Client: The target is a YbaK/EbsC family protein from Hydrogenophaga sp., and the binder is a small three-helix protein. Both the structures and the changes in binding we discuss are a model's computed predictions, not laboratory measurements.

Target: MNAPARYHDLIDYLSFLGARFDIDVPPSQQWRTGARSGGGEAERMPVIAAASLLVKPLPGDIYVLVVVPAGRSPTDRDLQVEFGQFRRASRDEVLTISAGVALEALPPFGWPYLPGVAKVVVDREIVEAQLVVFNAATLDHKMFMTGREFKAALGAFEPLGASSPLA

Starting design: MSEYSLRLITKERFEVESKKFLYLMKKYKGSETARKAKEALKEVIRRFENGGIKAYNLEELKRLV

Structure prediction before any mutation:
Amino acid sequence: MNAPARYHDLIDYLSFLGARFDIDVPPSQQWRTGARSGGGEAERMPVIAAASLLVKPLPGDIYVLVVVPAGRSPTDRDLQVEFGQFRRASRDEVLTISAGVALEALPPFGWPYLPGVAKVVVDREIVEAQLVVFNAATLDHKMFMTGREFKAALGAFEPLGASSPLA
Amino acid sequence: MSEYSLRLITKERFEVESKKFLYLMKKYKGSETARKAKEALKEVIRRFENGGIKAYNLEELKRLV
Repeated sequence: MNAPARYHDLIDYLSFLGARFDIDVPPSQQWRTGARSGGGEAERMPVIAAASLLVKPLPGDIYVLVVVPAGRSPTDRDLQVEFGQFRRASRDEVLTISAGVALEALPPFGWPYLPGVAKVVVDREIVEAQLVVFNAATLDHKMFMTGREFKAALGAFEPLGASSPLA
Repeated sequence: MSEYSLRLITKERFEVESKKFLYLMKKYKGSETARKAKEALKEVIRRFENGGIKAYNLEELKRLV
């Protein structure tokens, strides 16, 4: 078994919650290379890739998990509006908090999966997504969840820009 | 009671958040982490009952704590 322990922990956690997910292969008509729907692209469920980062509002020792579309990292201004004074967690901090998960593989779940991370803030594009894909605590595996299942498994979260009326 | 605790009172939030505590109790059985999770869950159940909202897993949770 070559999968890291945190990948197995994620599977165990989401399964315990009763969440549904798919590993590496999307739940329905997501097409692989060379296999295309002949009936048209409308049969595909659009997928959005999510990436995670950890932010530390200052002063204090609270970490917040920020979930955004992959490739659209929030600017420092965006984060300043949201959190006031803050800094981004270093790669070493992420490894410590996650017990060995690289920043690029950090899945979008807080406590209790990430023990020190009680607050989760989610970009509205992810909140509204029909299908979400993210790294499953390892770069070797991706996890797919419907937007409904993802939000249900998160439970408590806030949309990015909740402190601003029209973020 | 904190405003965060009041947000946990909704039926849907209670049902998901209670499973998070049960996960810790099961995964770390016999540890201080599991003991603290059990104590926190008792408090969450108490607050939820005082709010008068029913949840489908409430009687099961009460048997576990």

The first swap is Lys20Arg, on the binder's helix 1. What does it do?

Consultant: It is predicted to bind much more weakly, so the starting design stays the best so far. Lys20 lies against the target's Trp111 and Pro112, and its side chain hydrogen-bonds to the backbone of the target's Leu154. With Arg20 the model finds no dependable placement for the binder. Both residues are positively charged, so charge alone doesn't explain the loss; the bulkier Arg head group may simply fit poorly here.

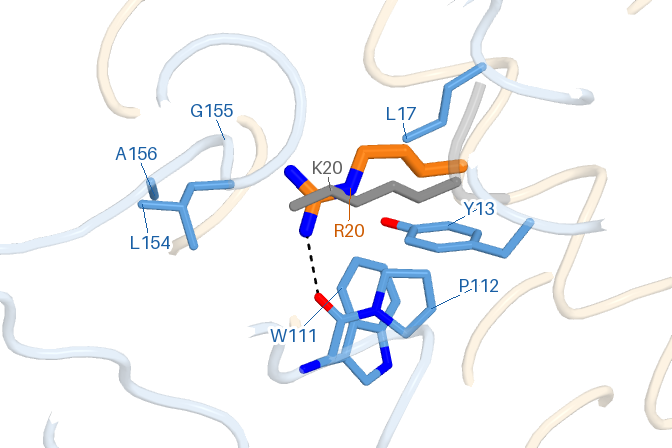
Lys20Arg, with the old side chain in gray, the new one in orange and target residues including Trp111, Pro112 and Leu154 in blue. Throughout, dashed lines are the polar contacts of just the one model drawn; only those that persist from model to model count as bonds in the text.

Client: Next is Lys62Ile, on helix 3, again made on the starting design. How does it fare?

Consultant: This design is predicted to bind much more tightly, and it becomes the best design so far. Lys62 has no lasting contact with the target, whereas Ile62 rests against the target's Trp111 and Ala118. A greasy side chain probably suits that nonpolar surface better than a mobile charged one. Elsewhere, the binder's Arg13 gains a side-chain hydrogen bond to the backbone of the target's Gly155.

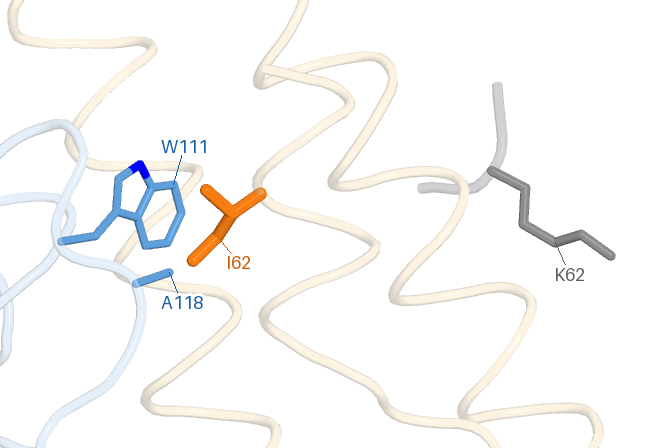
Lys62Ile beside the target's Trp111 and Ala118, with the old binder laid onto the new pose.

Client: With Ile62 in place, take two swaps together on helix 1: Lys20Glu and Tyr23Glu.

Consultant: Predicted affinity is much lower, and the pair is dropped. Before the change, Lys20 holds the Trp111, Pro112 and Leu154 site, while Tyr23 stacks against the target's Tyr13 and Phe16. Afterwards the model can't settle on a way for the binder to dock. Trading an aromatic ring for an acid probably costs nonpolar contact at position 23, but the swaps come together, so the loss can't be divided between them.

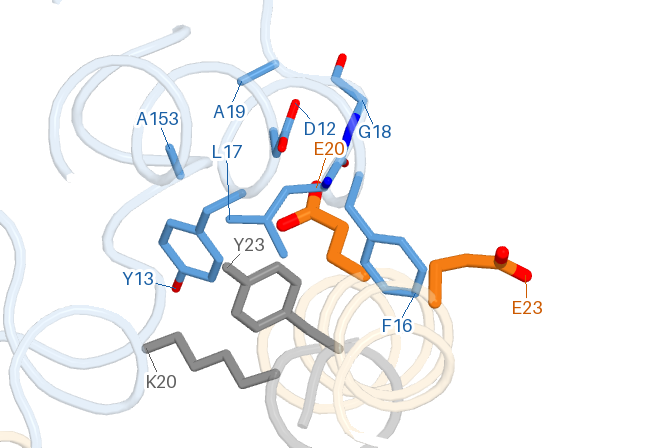
Lys20Glu and Tyr23Glu near the target's Tyr13, Phe16 and Leu17, with the variant laid onto the earlier design's pose.

Client: What about Glu17Arg, also on helix 1?

Consultant: It is predicted to bind more weakly, a plain loss though not among the largest, and Glu17 stays. The Glu17 side chain hydrogen-bonds to the backbone of the target's Ala156 and rests against that residue. Arg17 has only marginal contact there, and Arg13 loses its bond to Gly155. The likely reason is that a long positive side chain can't stand in for a shorter negative one at this spot.

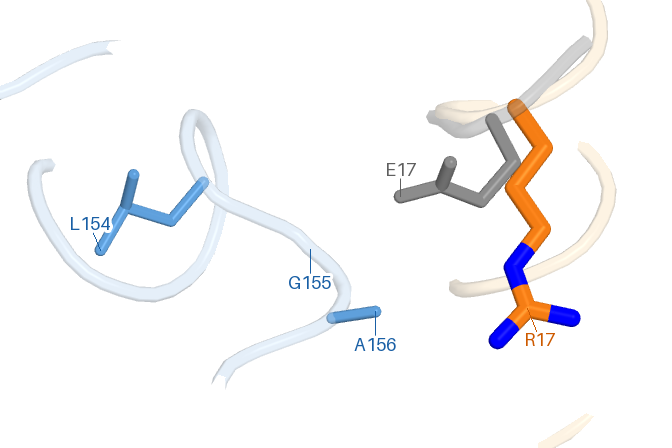
Glu17Arg beside the target's Leu154, Gly155 and Ala156.

Client: Leu24 faces the target's Trp111 and Pro112. Suppose it becomes a larger aromatic, Leu24Trp?

Consultant: Predicted affinity falls sharply, so Leu24 remains in the best design so far. Trp24 still touches both Trp111 and Pro112, yet the whole binder shifts on the target. Ile62 loses its contact with Ala118, and Lys27 moves away from the target's Arg6, a neighbor of like charge. The bulk of Trp probably forces the shift: keeping the same neighbors doesn't guarantee keeping the same fit.

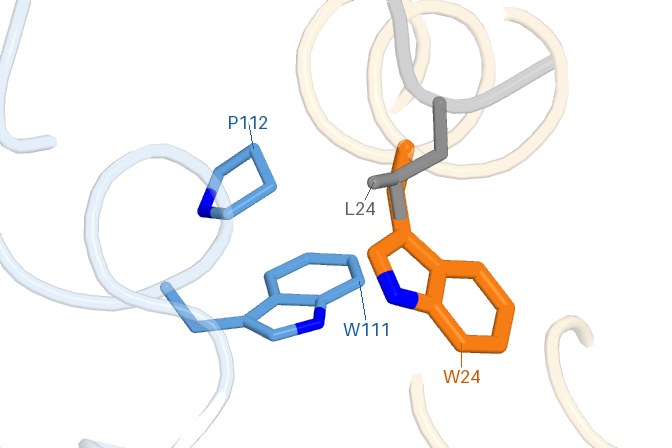
Leu24Trp against the target's Trp111 and Pro112.

Client: Back to position 17, this time with an uncharged ring: Glu17Tyr.

Consultant: This one is predicted to bind much more weakly, and it isn't kept. Glu17 again starts out bonded to the backbone of Ala156, and with Tyr17 no trustworthy docked arrangement emerges. Tyr is polar at its tip but far bulkier than Glu, so it probably doesn't fit where the acid sits. Neither Arg nor Tyr replaces Glu17 successfully in these predictions.

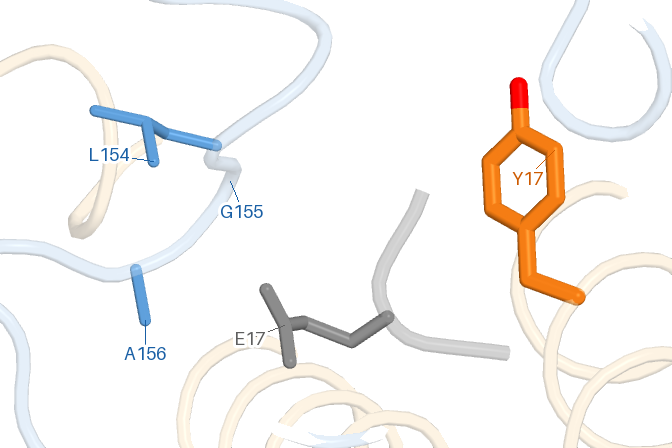
Glu17Tyr near the target's Leu154, Gly155 and Ala156, with the variant laid onto the earlier design's pose.

Client: Now a swap on helix 2 that reverses a charge: Glu49Lys.

Consultant: Here the design is predicted to bind much more tightly, and Lys49 is carried forward. Neither Glu49 nor Lys49 has a lasting contact with the target. The gains appear elsewhere: Ser2 hydrogen-bonds to the target's Glu158, Tyr4 settles on Pro159, and Val16 reaches Leu17. Those contacts fit with the predicted gain in affinity, but they don't show how a change at position 49 brings them about.

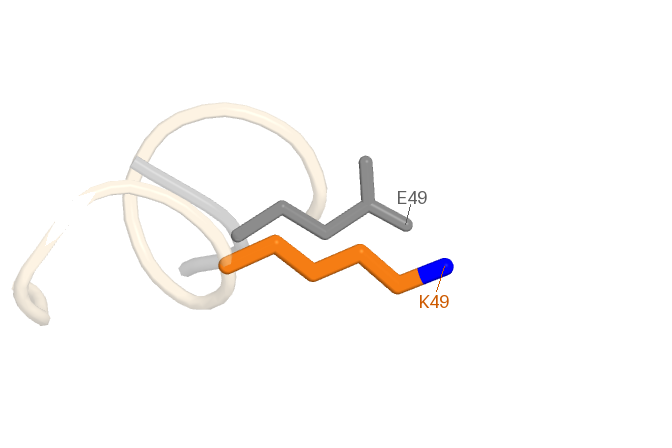
Glu49Lys on helix 2, with no target residue close enough to be drawn.

Client: On that new best design, what happens if a side chain is removed altogether, with Arg13Gly?

Consultant: It is predicted to bind far more weakly, so Arg13 stays for now. Arg13 rests on the target's Gly155 and hydrogen-bonds to its backbone; Gly13 holds on to nothing there. Val16 also loses Leu17, and Lys20 loses Tyr13. With no side chain, Gly can't fill the space beside Gly155, and it may also loosen the helix.

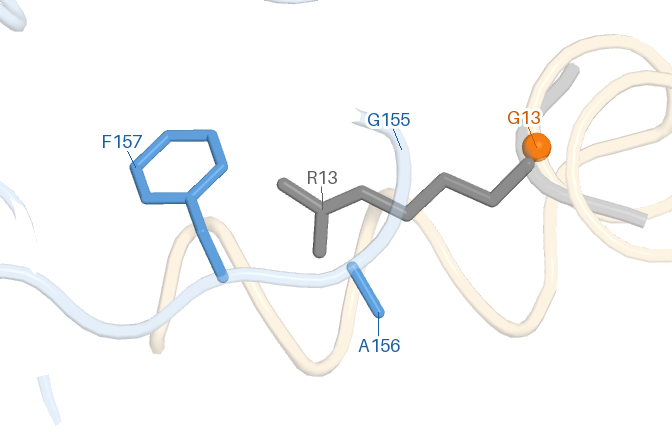
Arg13Gly beside the target's Gly155, Ala156 and Phe157.

Client: Then a pair: Leu24Phe on helix 1 and Arg63Val on helix 3.

Consultant: Predicted affinity is much lower, and both swaps are set aside. Phe24 keeps Trp111 and Pro112, just as Leu24 does. Arg63 lies against the target's own Ile62, which Val63 hardly reaches. The contacts of Ser2 with Glu158, Tyr4 with Pro159 and Val16 with Leu17 all disappear. A larger ring at 24 may disturb the fit, as Trp might, but the shorter Val63 could be to blame as well; the pair doesn't tell us which.

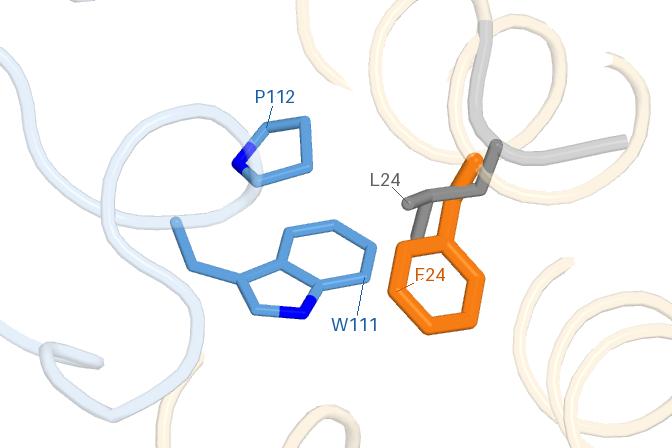
Leu24Phe against the target's Trp111 and Pro112.

Client: Position 13 comes up again, now with a helix 2 partner: Arg13Val and Ala40Val.

Consultant: Together they are predicted to bind more tightly, a plain gain, and they form the new best design so far. Val13 gives up the hydrogen bond to Gly155 but packs against both Gly155 and Ala156. Position 40 has no lasting target contact before or after. Ser5 now bonds to Glu158, and Glu59 lies along the target's Lys119. A compact nonpolar side chain probably suits the Gly155 and Ala156 surface, though the pair doesn't show how much Val40 contributes.

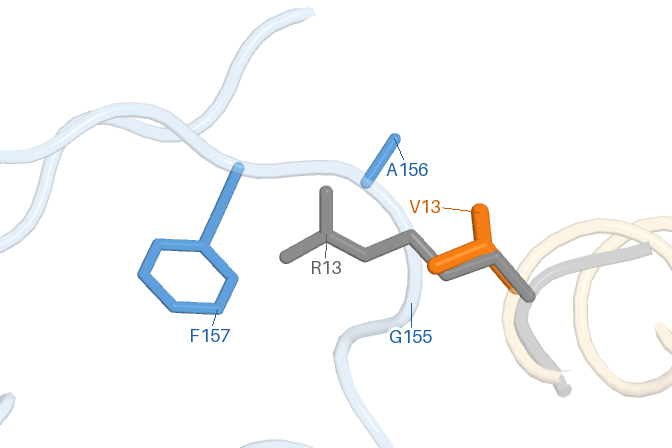
Arg13Val beside the target's Gly155, Ala156 and Phe157.

Client: Two more on helix 1: Lys19Arg and Leu22Phe.

Consultant: Predicted affinity is about unchanged, so the best design so far keeps Lys19 and Leu22. The Lys19 side chain bonds to the backbone of the target's Leu17; Arg19 bonds to that of Phe16 instead and touches both residues. At position 22, Leu and Phe alike pack on Phe16. Each swap keeps the general character of its side chain, which may be why so little changes overall.

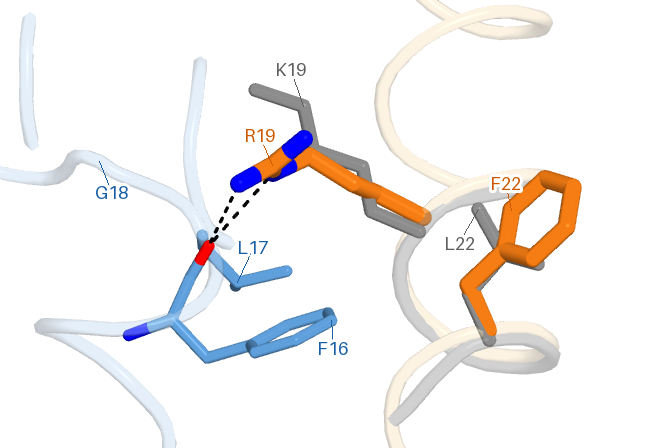
Lys19Arg and Leu22Phe near the target's Phe16, Leu17 and Gly18.

Client: What if two aromatics become charged, with Tyr4Arg in the N-terminal loop and Phe21Glu on helix 1?

Consultant: The design is predicted to bind much more weakly and goes no further. Tyr4 covers Glu158 and Pro159, whereas Arg4 finds no lasting partner. Glu21 still touches Trp111, as Phe21 does. Ser2 and Ser5 lose Glu158 and Val16 loses Leu17, while Arg7 gains contact with Phe157. Losing two aromatic surfaces is a likely cause, but neither swap can be blamed alone.

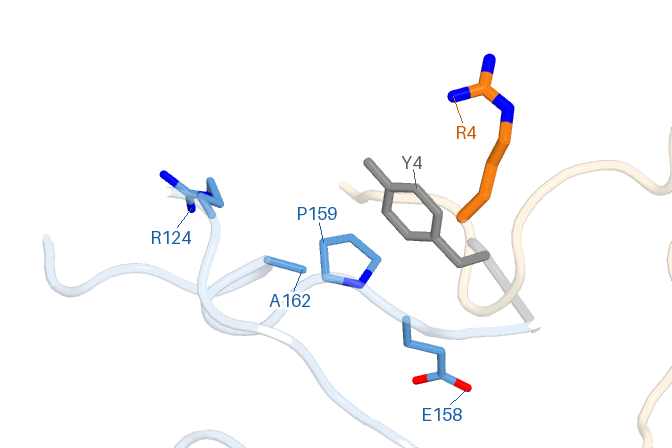
Tyr4Arg near the target's Arg124, Glu158, Pro159 and Ala162.

Client: Next, Lys19Pro together with Phe21Lys.

Consultant: Predicted binding is far weaker, and neither is adopted. Lys19 loses its place at Leu17 and Phe21 its place on Trp111, because the model no longer offers a reliable pose. Pro tends to disrupt a helix and has no side chain able to make the bond that Lys19 makes, so it is a plausible culprit. Lys21 comes with it, however, and its share is unknown.

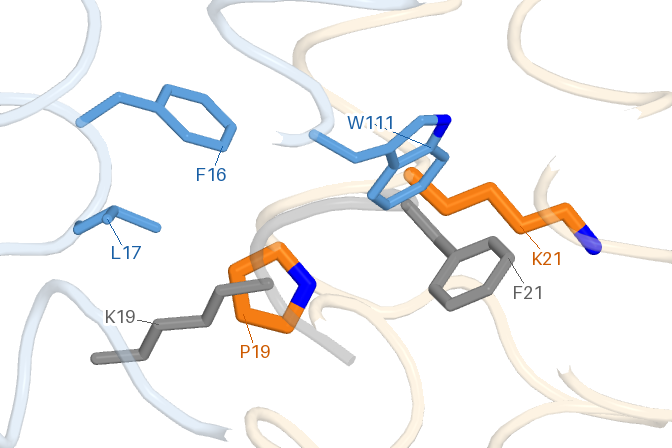
Lys19Pro and Phe21Lys near the target's Phe16, Leu17 and Trp111.

Client: Position 21 on its own, then: Phe21Leu.

Consultant: It makes no real difference to predicted affinity, and Phe21 is retained. Leu21 packs on Trp111 just as Phe21 does. Ser5 loses its bond to Glu158 and Tyr23 its contact with Pro112, without a clear overall cost. Nonpolar character probably matters more here than an aromatic ring.

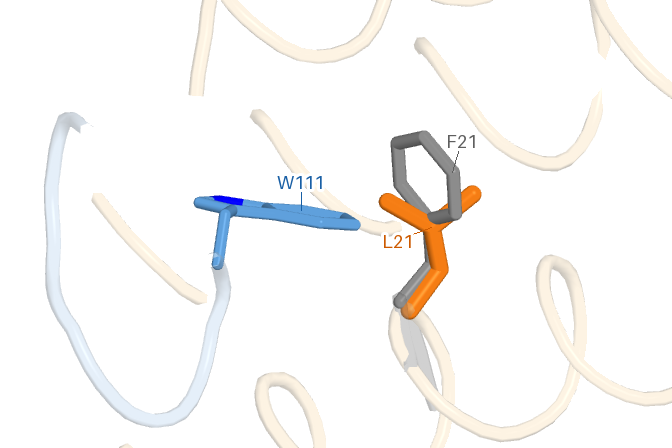
Phe21Leu against the target's Trp111.

Client: Now two earlier changes are undone at once: Val40Ala and Ile62Lys.

Consultant: Predicted affinity again stays about level, so Val40 and Ile62 remain. Position 40 still has no target contact. Lys62, though, now packs on Trp111 and Ala118 much as Ile62 does, and its own backbone hydrogen-bonds to Trp111; Tyr23 loses Pro112. The carbon chain of Lys can probably cover that surface once the binder is seated this way. So the benefit of Ile62 may depend on the rest of the design, though the paired change leaves room for doubt.

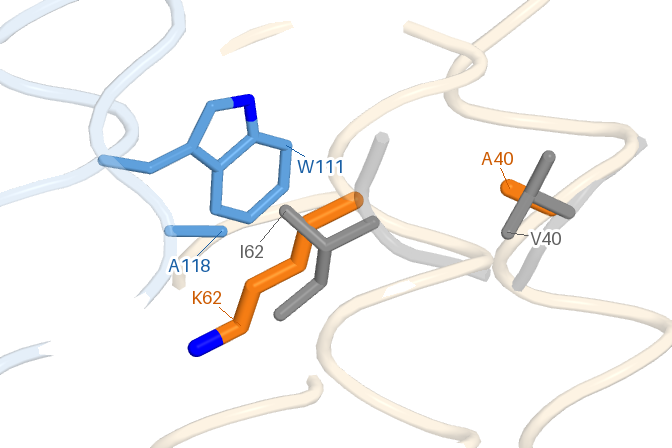
Ile62Lys, made together with Val40Ala, beside the target's Trp111 and Ala118.

Client: And Lys20Leu, which keeps a nonpolar chain but removes the charge?

Consultant: It is predicted to bind much more weakly, and Lys20 stays. In the best design so far, Lys20 touches Tyr13, Trp111 and Pro112 and bonds to the backbone of Leu154. With Leu20, no convincing pose remains. Leu can't make that hydrogen bond, which probably matters, since nonpolar character alone doesn't rescue the site.

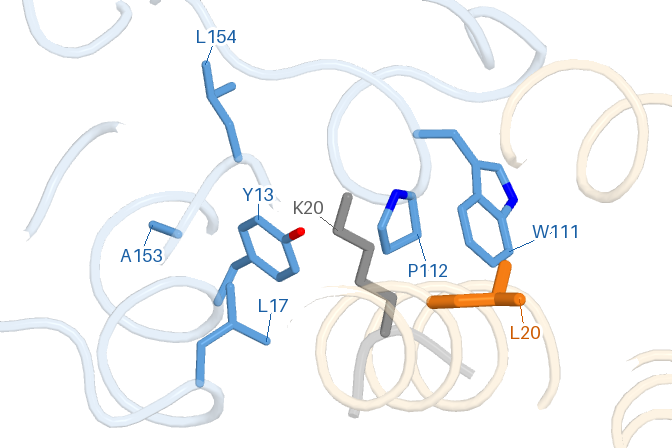
Lys20Leu near the target's Tyr13, Trp111, Pro112 and Leu154, with the variant laid onto the earlier design's pose.

Client: Which design comes out on top?

Consultant: The one carrying Arg13Val, Ala40Val, Glu49Lys and Lys62Ile. It is predicted to bind much more tightly than the starting design.

Final design: MSEYSLRLITKEVFEVESKKFLYLMKKYKGSETARKAKEVLKEVIRRFKNGGIKAYNLEELIRLV

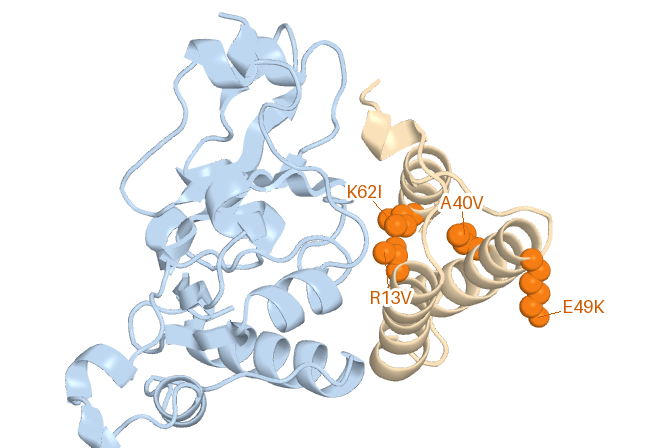
The whole final complex, with the target in pale blue, the binder in pale orange and the side chains that differ from the start as orange spheres.

Client: So what does this target want from a binder?

Consultant: The predictions favor a helix laid across Tyr13, Phe16, Leu17, Trp111, Pro112 and the Leu154 to Ala156 stretch. Position 20 is the strictest: keep Lys, since Arg and Leu each fail alone and Glu fails in a pair. Position 17 favors Glu over Arg or Tyr. Position 24 favors Leu; Trp fails alone, and Phe fails alongside another swap.

Position 13 needs a side chain. Val looks better than Arg, though it arrives with Val40, and Gly is poor. Position 19 appears to accept Lys or Arg, while Pro is best avoided. Position 21 takes Phe or Leu, and charged residues there appear only in losing pairs. Position 22 seems content with Leu or Phe, and Tyr at 4 and 23 is worth keeping, though each was changed only alongside another residue.

At position 62, Ile is predicted to help the starting design greatly, yet Lys may serve nearly as well later on. Lys49 is favored without touching the target, so positions away from the interface deserve attention too, even when the contacts can't say why.